Reading the interface of a minibinder for a ChsH2 zinc ribbon protein

The starting design is an 80-residue minibinder that rests a strand, a helix and a loop against its target, a ChsH2 rubredoxin-like zinc ribbon domain-containing protein from Streptomyces. Every structure and binding outcome here is a computational prediction, not a measurement.

Target sequence: MWKGELHFQRCTWCRTAIFRRLLCPACASTDLTTERSSGIGTIHHVSIMGRNVGRPWALATIRMREEFSIRAKVLDVYRAHVGAVVCLDSGMEAGSQQISFRPYDAPARAKSAPTRK

Starting design: GHVTYFSLKDMKKMVKLARKRAKKYGFKLAVKFLERLEKAIENGKASDDAMILGMMMYYDLKEKEQDPTYDVSYYEEILN

Computed backbone of the complex, before any changes:
Amino acid sequence: MWKGELHFQRCTWCRTAIFRRLLCPACASTDLTTERSSGIGTIHHVSIMGRNVGRPWALATIRMREEFSIRAKVLDVYRAHVGAVVCLDSGMEAGSQQISFRPYDAPARAKSAPTRK
Amino acid sequence: GHVTYFSLKDMKKMVKLARKRAKKYGFKLAVKFLERLEKAIENGKASDDAMILGMMMYYDLKEKEQDPTYDVSYYEEILN
Repeated sequence: MWKGELHFQRCTWCRTAIFRRLLCPACASTDLTTERSSGIGTIHHVSIMGRNVGRPWALATIRMREEFSIRAKVLDVYRAHVGAVVCLDSGMEAGSQQISFRPYDAPARAKSAPTRK
Repeated sequence: GHVTYFSLKDMKKMVKLARKRAKKYGFKLAVKFLERLEKAIENGKASDDAMILGMMMYYDLKEKEQDPTYDVSYYEEILN
């Protein structure tokens, strides 16, 4: 069940942020607590698949504000460049078990345009 | 940081390598998924979500080969 949140672990000894490792990479401690991420990060590397063939998509390495890295799909491949600020796309859980990010310049987090007419 | 462009041919190679690693670790569900994905890529029928998952598996299994403390167990939840 997708909850629309991203969690990571924090070493209680050295405060290193940890994602998907069994122990702290800095001090080898297993004394880790779970924290909720801000969901905001910066693209450090982008892989673009299907460019010029079908619908392109991007898989990025994103450095989160909490100083851990995650690989995830980035929506809007044409704005998925190195240095781009992205945010967790909590609205993309339907039909997918994959975490996605989108550009952080606010169009997806803006309150919906109130009127359709 | 850099931008890398991958073709479907590159993707097929990555999926094949991921399958070999998954087999080495005994991840039977991952092996079956990657076998189906390889055939789907060959037939032009692979979905974007399937290819993304296969690419993530390639990188994560490669990371675990280099660092045994890397945790790939969440793939069992995704594939079950």

The binder's first strand pairs with the backbone of target Val46 and Ile48. Its third helix lays Ile52, Met55, Met56 and Tyr59 across the target's sheet, around target Trp57 and Leu59. Further along, the binder's Asp60, Glu63 and Asp67 form salt bridges with target arginines, and its loop follows target Arg20 to Leu23.

Below, target residues are always marked as such, and all others belong to the binder. Each design is compared with the parent sequence, the best design so far.

1. Problem: What does F6H, in the first strand, do to the starting design? Solution: Predicted affinity increases. Phe6 lies against target Ser47 and Met49. His6 keeps the methionine contact and the backbone hydrogen bond to target Ile48, and extends the pairing to target Gly50. Elsewhere, Met11 reaches target Trp57 as Asp48 leaves it, and Tyr59 hydrogen-bonds to target Ser47. Longer strand pairing plausibly contributes to the gain. F6H joins the parent sequence.

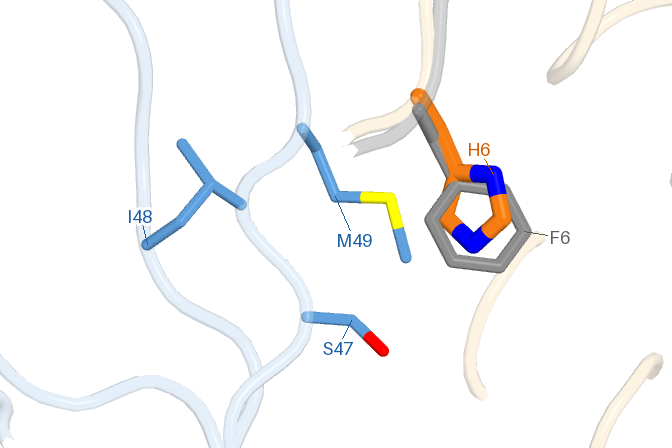
F6H beside target Ser47, Ile48 and Met49, with the old side chain gray, the new one orange and target residues blue. In every panel, a dashed line is a polar contact in that particular model; a bond that most other predictions lack is treated as absent in the text.

2. Problem: How does the design fare with I52F in the third helix and Y70F in the following loop? Solution: The pair is predicted to be tolerated, with little change. Phe52 covers target Trp57, Lys73 and Gln98 as isoleucine does, and adds target Leu59, which Met56 gives up. Phe70 touches target Arg20 as well as Arg21, but His2 and Asp49 lose hydrogen bonds. Gains and losses may cancel, and the parent sequence stays.

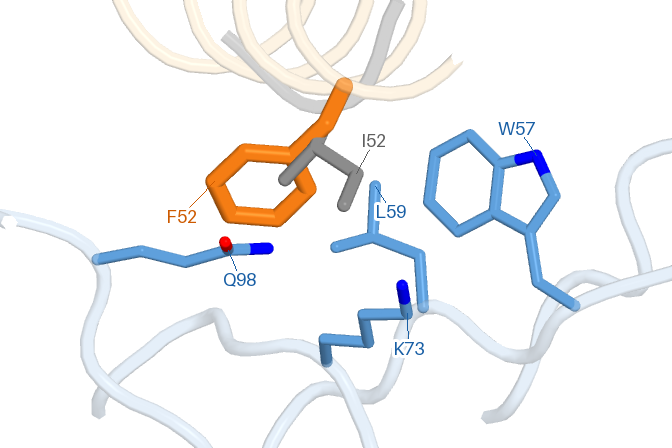
I52F with target Trp57, Leu59, Lys73 and Gln98.

3. Problem: What follows from S7Q, just after the first strand, with L53M in the third helix? Solution: Predicted affinity is far lower. Ser7 has no lasting partner, whereas Gln7 meets target Asn52. Leucine and methionine at position 53 both only graze target Gln98. Met11 slips off target Trp57, but the contacts do not readily explain so large a drop.

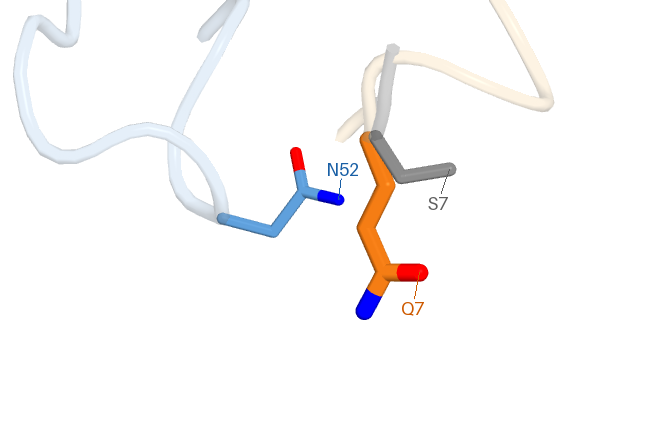
S7Q with target Asn52.

4. Problem: What happens with E63W in the third helix and T69V in the loop beyond it? Solution: This design is much less likely to bind, by the model. Glu63 forms a salt bridge with target Arg21, which the neutral tryptophan hardly reaches. Val69 preserves threonine's backbone bond to target Leu22 and its contact with target Leu23. The lost charge pair is the likelier cause, although neither mutation is tested alone.

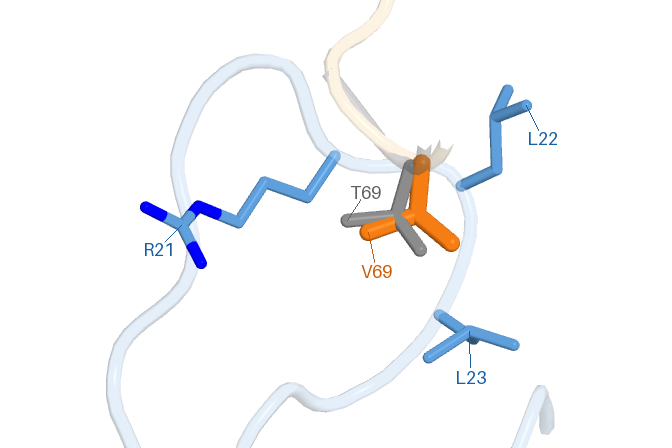
T69V with target Arg21, Leu22 and Leu23.

5. Problem: How does the third helix respond to D48A and M56Q? Solution: They are expected to reduce affinity. Position 48 makes no stable contact before or after. Met56 lies against target Leu59 and Arg71, and Gln56 trades that packing for a hydrogen bond to the arginine's backbone. A polar amide may be a poor substitute for methionine beside a hydrophobic leucine.

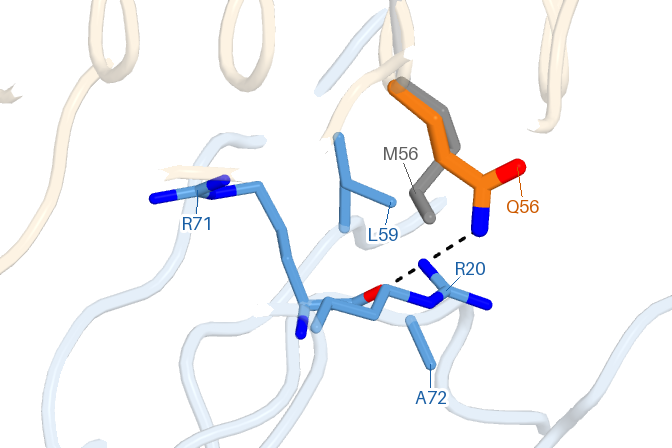
M56Q with target Arg20, Leu59, Arg71 and Ala72.

6. Problem: Where do I52K and Y59W, in the same helix, take the design? Solution: Predicted affinity decreases. Lys52 stays against target Trp57 and Lys73 and adds hydrogen bonds to target Ile99 and Ser100. Trp59 retains only target Arg71, losing tyrosine's hydrogen bond to target Ser47 and its packing with target Met49 and Leu59. Asp60 also loses its salt bridge to target Arg71. The larger ring may fit poorly, though the lysine could share the blame.

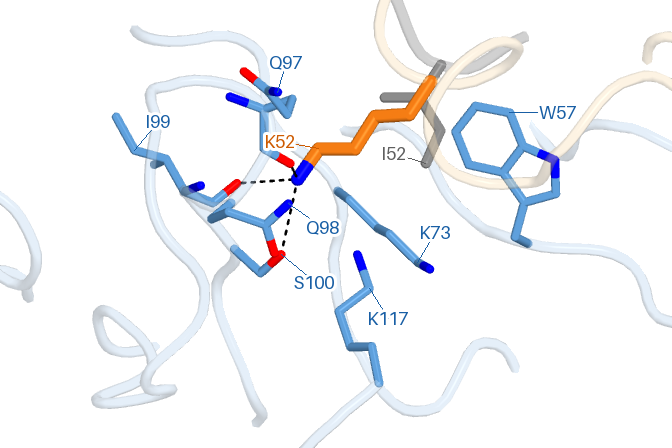
I52K with target Trp57, Lys73, Gln98, Ile99 and Ser100.

7. Problem: What if I52F is paired with Y74Q, near the binder's C-terminus? Solution: The combination is predicted to be advantageous. Phe52 keeps isoleucine's partners, while Gln74 hydrogen-bonds to target Arg20, on which Tyr74 merely leans. The gain comes despite losses that include the salt bridge from Asp60 to target Arg71. Since I52F brings no gain in design 2, glutamine may be responsible, but that design also carries another mutation. Both I52F and Y74Q enter the parent sequence.

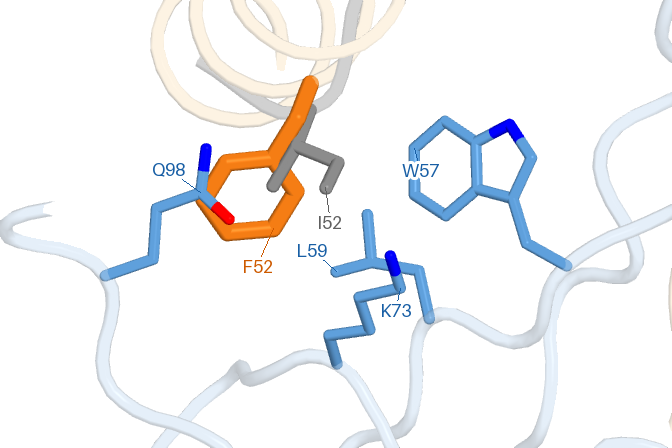
I52F among target Trp57, Leu59, Lys73 and Gln98.

8. Problem: What is the effect of F52N, which puts a small polar side chain in the third helix? Solution: Predicted affinity is about the same. The binder's Asn52 gives up target Trp57, but remains against target Lys73 and Gln98 and hydrogen-bonds to the latter. Met51 replaces Met55 against target Trp57. Position 52 apparently needs no aromatic ring, though the parent sequence keeps Phe52.

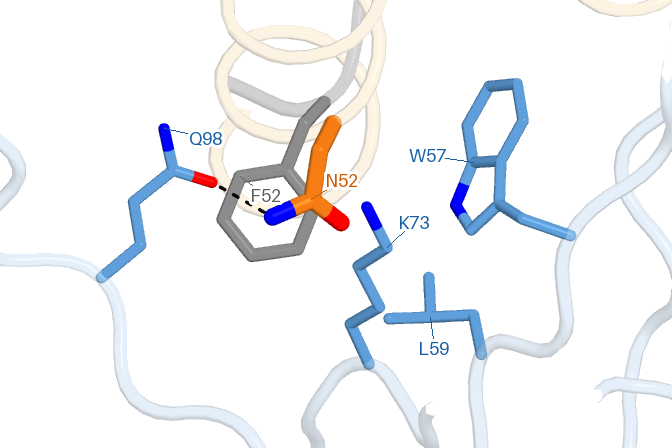
F52N with target Trp57, Leu59, Lys73 and Gln98.

9. Problem: How do T4I in the first strand and F52R in the third helix compare with the parent sequence? Solution: By the model, the design is about as likely to bind. Ile4 loses threonine's hydrogen bond to target His45 but maintains the backbone pairing. Arg52 keeps phenylalanine's contacts and hydrogen-bonds to target Gln98, Ile99 and Ser100, a gain perhaps offset by repulsion from target Lys73. Neither mutation is carried forward.

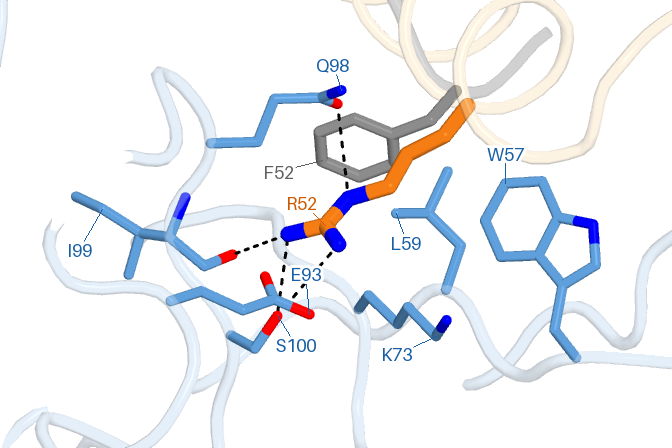
F52R with target Trp57, Lys73, Gln98, Ile99 and Ser100.

10. Problem: What comes of H6Q in the first strand together with Y59R in the third helix? Solution: They are predicted to be severely damaging. In the parent sequence, His6 pairs with the target's backbone and Tyr59 rests on target Met49, Leu59 and Arg71. The mutant cannot be placed reliably, so its contacts are unknown. Repulsion between Arg59 and target Arg71 is only a possible explanation.

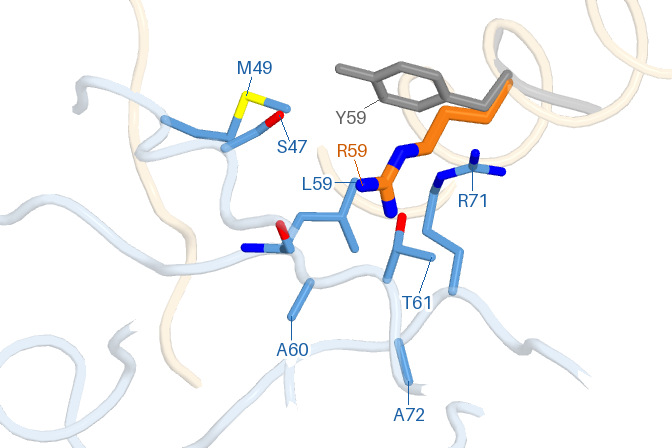
Y59R laid onto the earlier design's pose, with target Ser47, Met49, Leu59 and Arg71.

11. Problem: What should we expect from M11P in the first helix and M51F in the third? Solution: Predicted affinity decreases sharply. Met11 spans target Met49 and Trp57, and Pro11 holds neither. Phe51 engages target Trp57 more fully than Met51, but the binder shifts, and His2 and Thr4 lose hydrogen bonds. Proline lacks a backbone NH, so it may disturb the helix as well as removing hydrophobic contact.

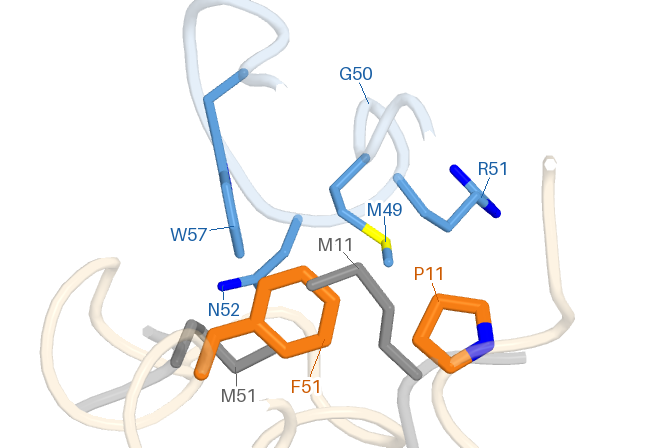
M11P and M51F with target Met49, Gly50, Arg51, Asn52 and Trp57.

12. Problem: What does D60Y alone do in the third helix? Solution: It is expected to reduce affinity greatly. In this parent sequence, Asp60 forms a salt bridge with target Arg20, while Tyr60 finds no lasting partner. With no other mutation involved, the result suggests that negative charge matters beside this arginine-rich surface.

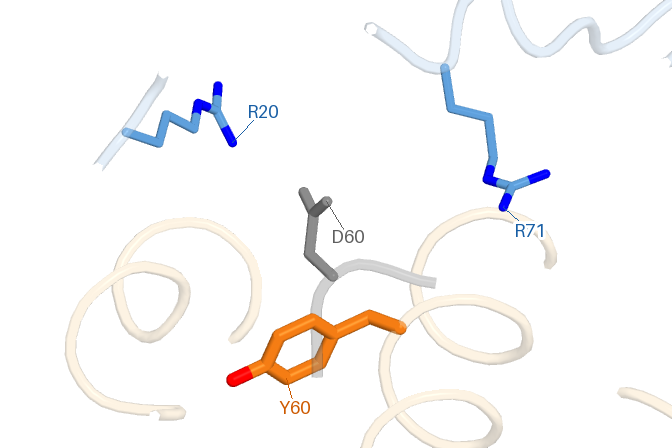
D60Y with target Arg20 and Arg71.

13. Problem: How do the neighboring third-helix mutations F52L and L53K fare? Solution: They are expected to enhance affinity. Leu52 touches target Trp57, Lys73 and Gln98 just as phenylalanine does, and neither residue at position 53 engages the target steadily. Tyr70 gains a hydrogen bond to target Arg20, but contacts at the mutated sites do not explain the improvement. Both mutations pass into the parent sequence.

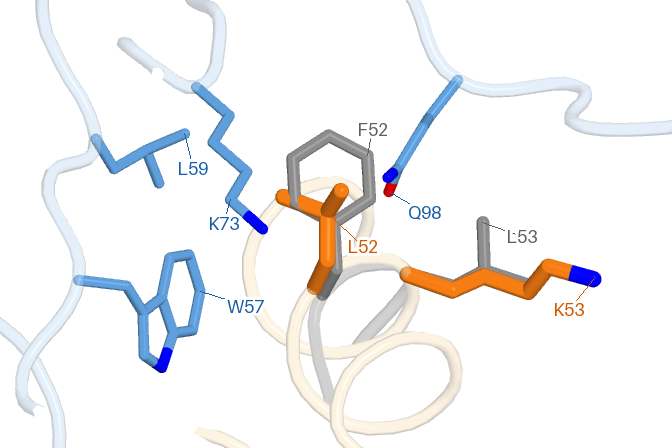
F52L and L53K with target Trp57, Leu59, Lys73 and Gln98.

14. Problem: What happens when the loop after the third helix takes D67Q and Y70S? Solution: Predicted affinity is lower. Gln67 replaces the salt bridge to target Arg21 with a neutral side chain's hydrogen bond. Tyr70 lies along target Arg20 and Arg21 and hydrogen-bonds to the former, whereas the short Ser70 only brushes them. Loss of either the charge or the ring's broad surface could account for the decline.

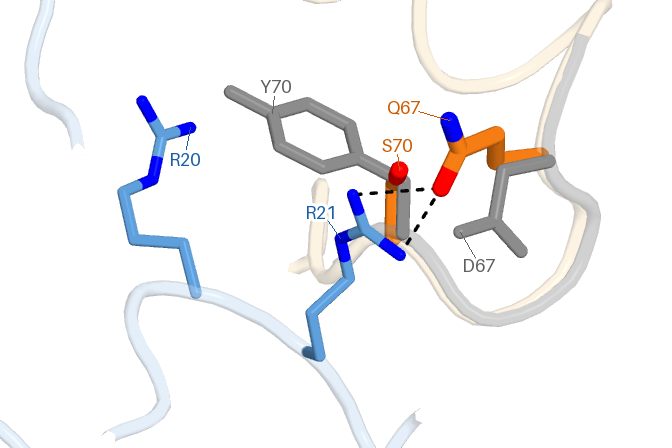
Y70S and D67Q with target Arg20 and Arg21.

15. Problem: What is the result of L52T with Y59M in the third helix? Solution: The design is less likely to bind, by the model. Thr52 loses leucine's contact with target Lys73. Met59 keeps target Leu59 and Arg71 but not target Met49, and Met11 leaves target Trp57. Because position 52 accepts even asparagine, losing the tyrosine seems the more probable cause.

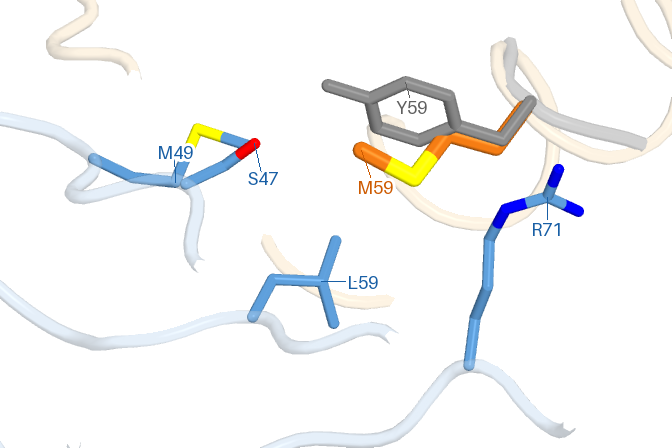
Y59M with target Ser47, Met49, Leu59 and Arg71.

16. Problem: How do H2F and T4Y, near the N-terminus, affect the design? Solution: Predicted affinity is essentially unchanged. Where His2 only skims the surface, Phe2 rests on target His45 and pairs with the backbone of target Val46. Tyr4 loses the hydrogen bond to target His45 but preserves the strand pairing. As in design 9, the backbone seems to matter most at position 4. The parent sequence stands.

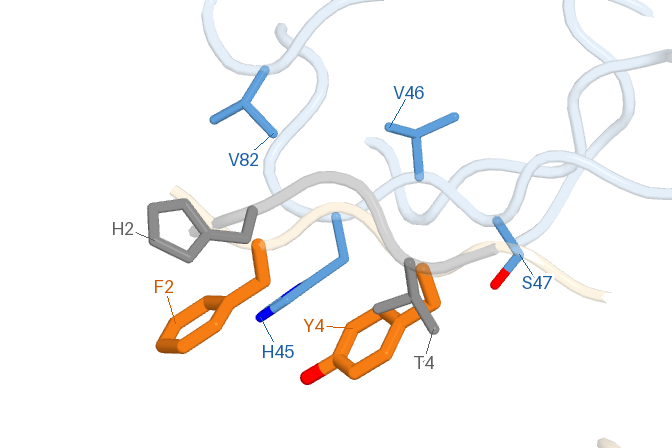
T4Y and H2F with target His45, Val46, Ser47 and Val82.

17. Problem: What do M11V in the first helix and V72A in the loop after the third do? Solution: They are predicted to be highly damaging. Val11 still touches target Met49 but, unlike methionine, misses target Trp57. His6 and Met55 lose target Met49 as Leu8 and Met51 take it up. Ala72 forfeits only a faint contact with target Arg20, so the shorter, branched side chain at position 11 is the stronger suspect.

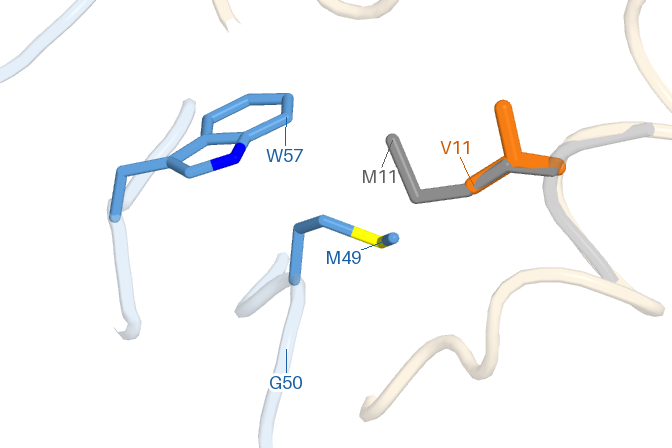
M11V with target Met49, Gly50 and Trp57.

18. Problem: How does the third helix take D60P? Solution: Predicted affinity decreases. Pro60 loses aspartate's salt bridge to target Arg20, Glu63 parts from target Arg21, and Met56 leaves target Leu59. New loop contacts apparently fail to compensate. Proline may strain the helix, but the missing charge is what this design shares with D60Y.

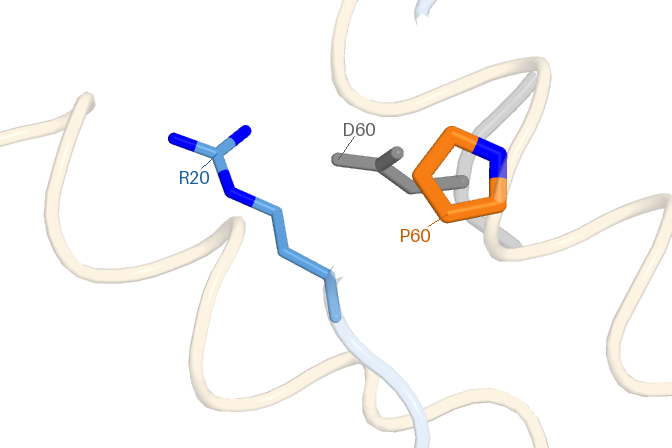
D60P with target Arg20.

19. Problem: What follows from L8F in the first helix and D67M in the loop after the third? Solution: Predicted affinity is much lower. Phe8 reaches target Asn52, where leucine has no regular partner. Met67 cannot reproduce aspartate's salt bridge to target Arg21, and Glu63 and Tyr70 also lose that arginine, although Glu63 pairs with target Arg71. The breakup of this cluster probably outweighs the new contacts.

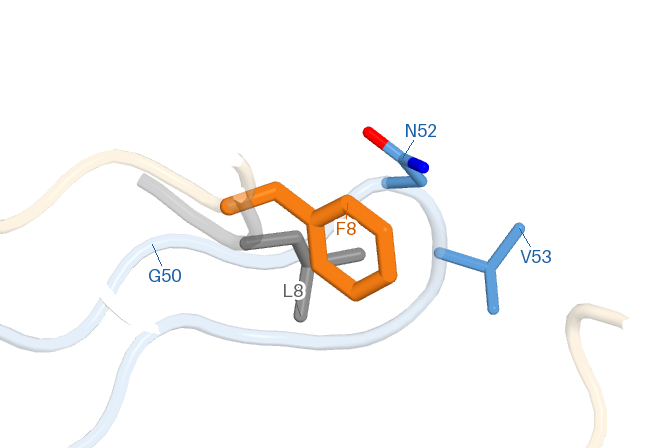
L8F with target Gly50, Asn52 and Val53.

The best overall is design 13, which differs from the start by F6H, I52L, L53K and Y74Q. Its predicted affinity is far higher than the starting design's, and its interface is modelled with confidence.

Final design: GHVTYHSLKDMKKMVKLARKRAKKYGFKLAVKFLERLEKAIENGKASDDAMLKGMMMYYDLKEKEQDPTYDVSQYEEILN

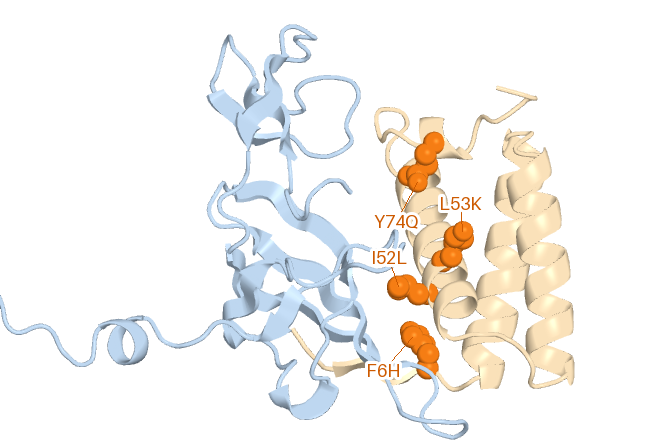
The final complex, with the target pale blue, the binder pale orange and side chains that differ from the start as orange spheres.

The predictions favor a binder strand that pairs with target Val46, Ile48 and Gly50, with histidine preferred to phenylalanine at position 6 and latitude at position 4. Over target Met49, Trp57 and Leu59, they favor long hydrophobic side chains, as in Met11, Met55 and Met56, together with Tyr59. Every design replacing Met11, Met56 or Tyr59 fares worse, although each also carries a second mutation. Position 52 accepts varied chemistry, with leucine alongside Lys53 doing best.

Around target Arg20 and Arg21, the predictions favor acidic residues at positions 60, 63 and 67, with the clearest evidence for Asp60. These are supported by an aromatic ring at 70, glutamine at 74, and backbone hydrogen bonds from Thr69 and Asp71 to the target's loop. The changes to avoid are removing those negative charges, shortening Met11, replacing Tyr59 and putting proline into the contacting helices.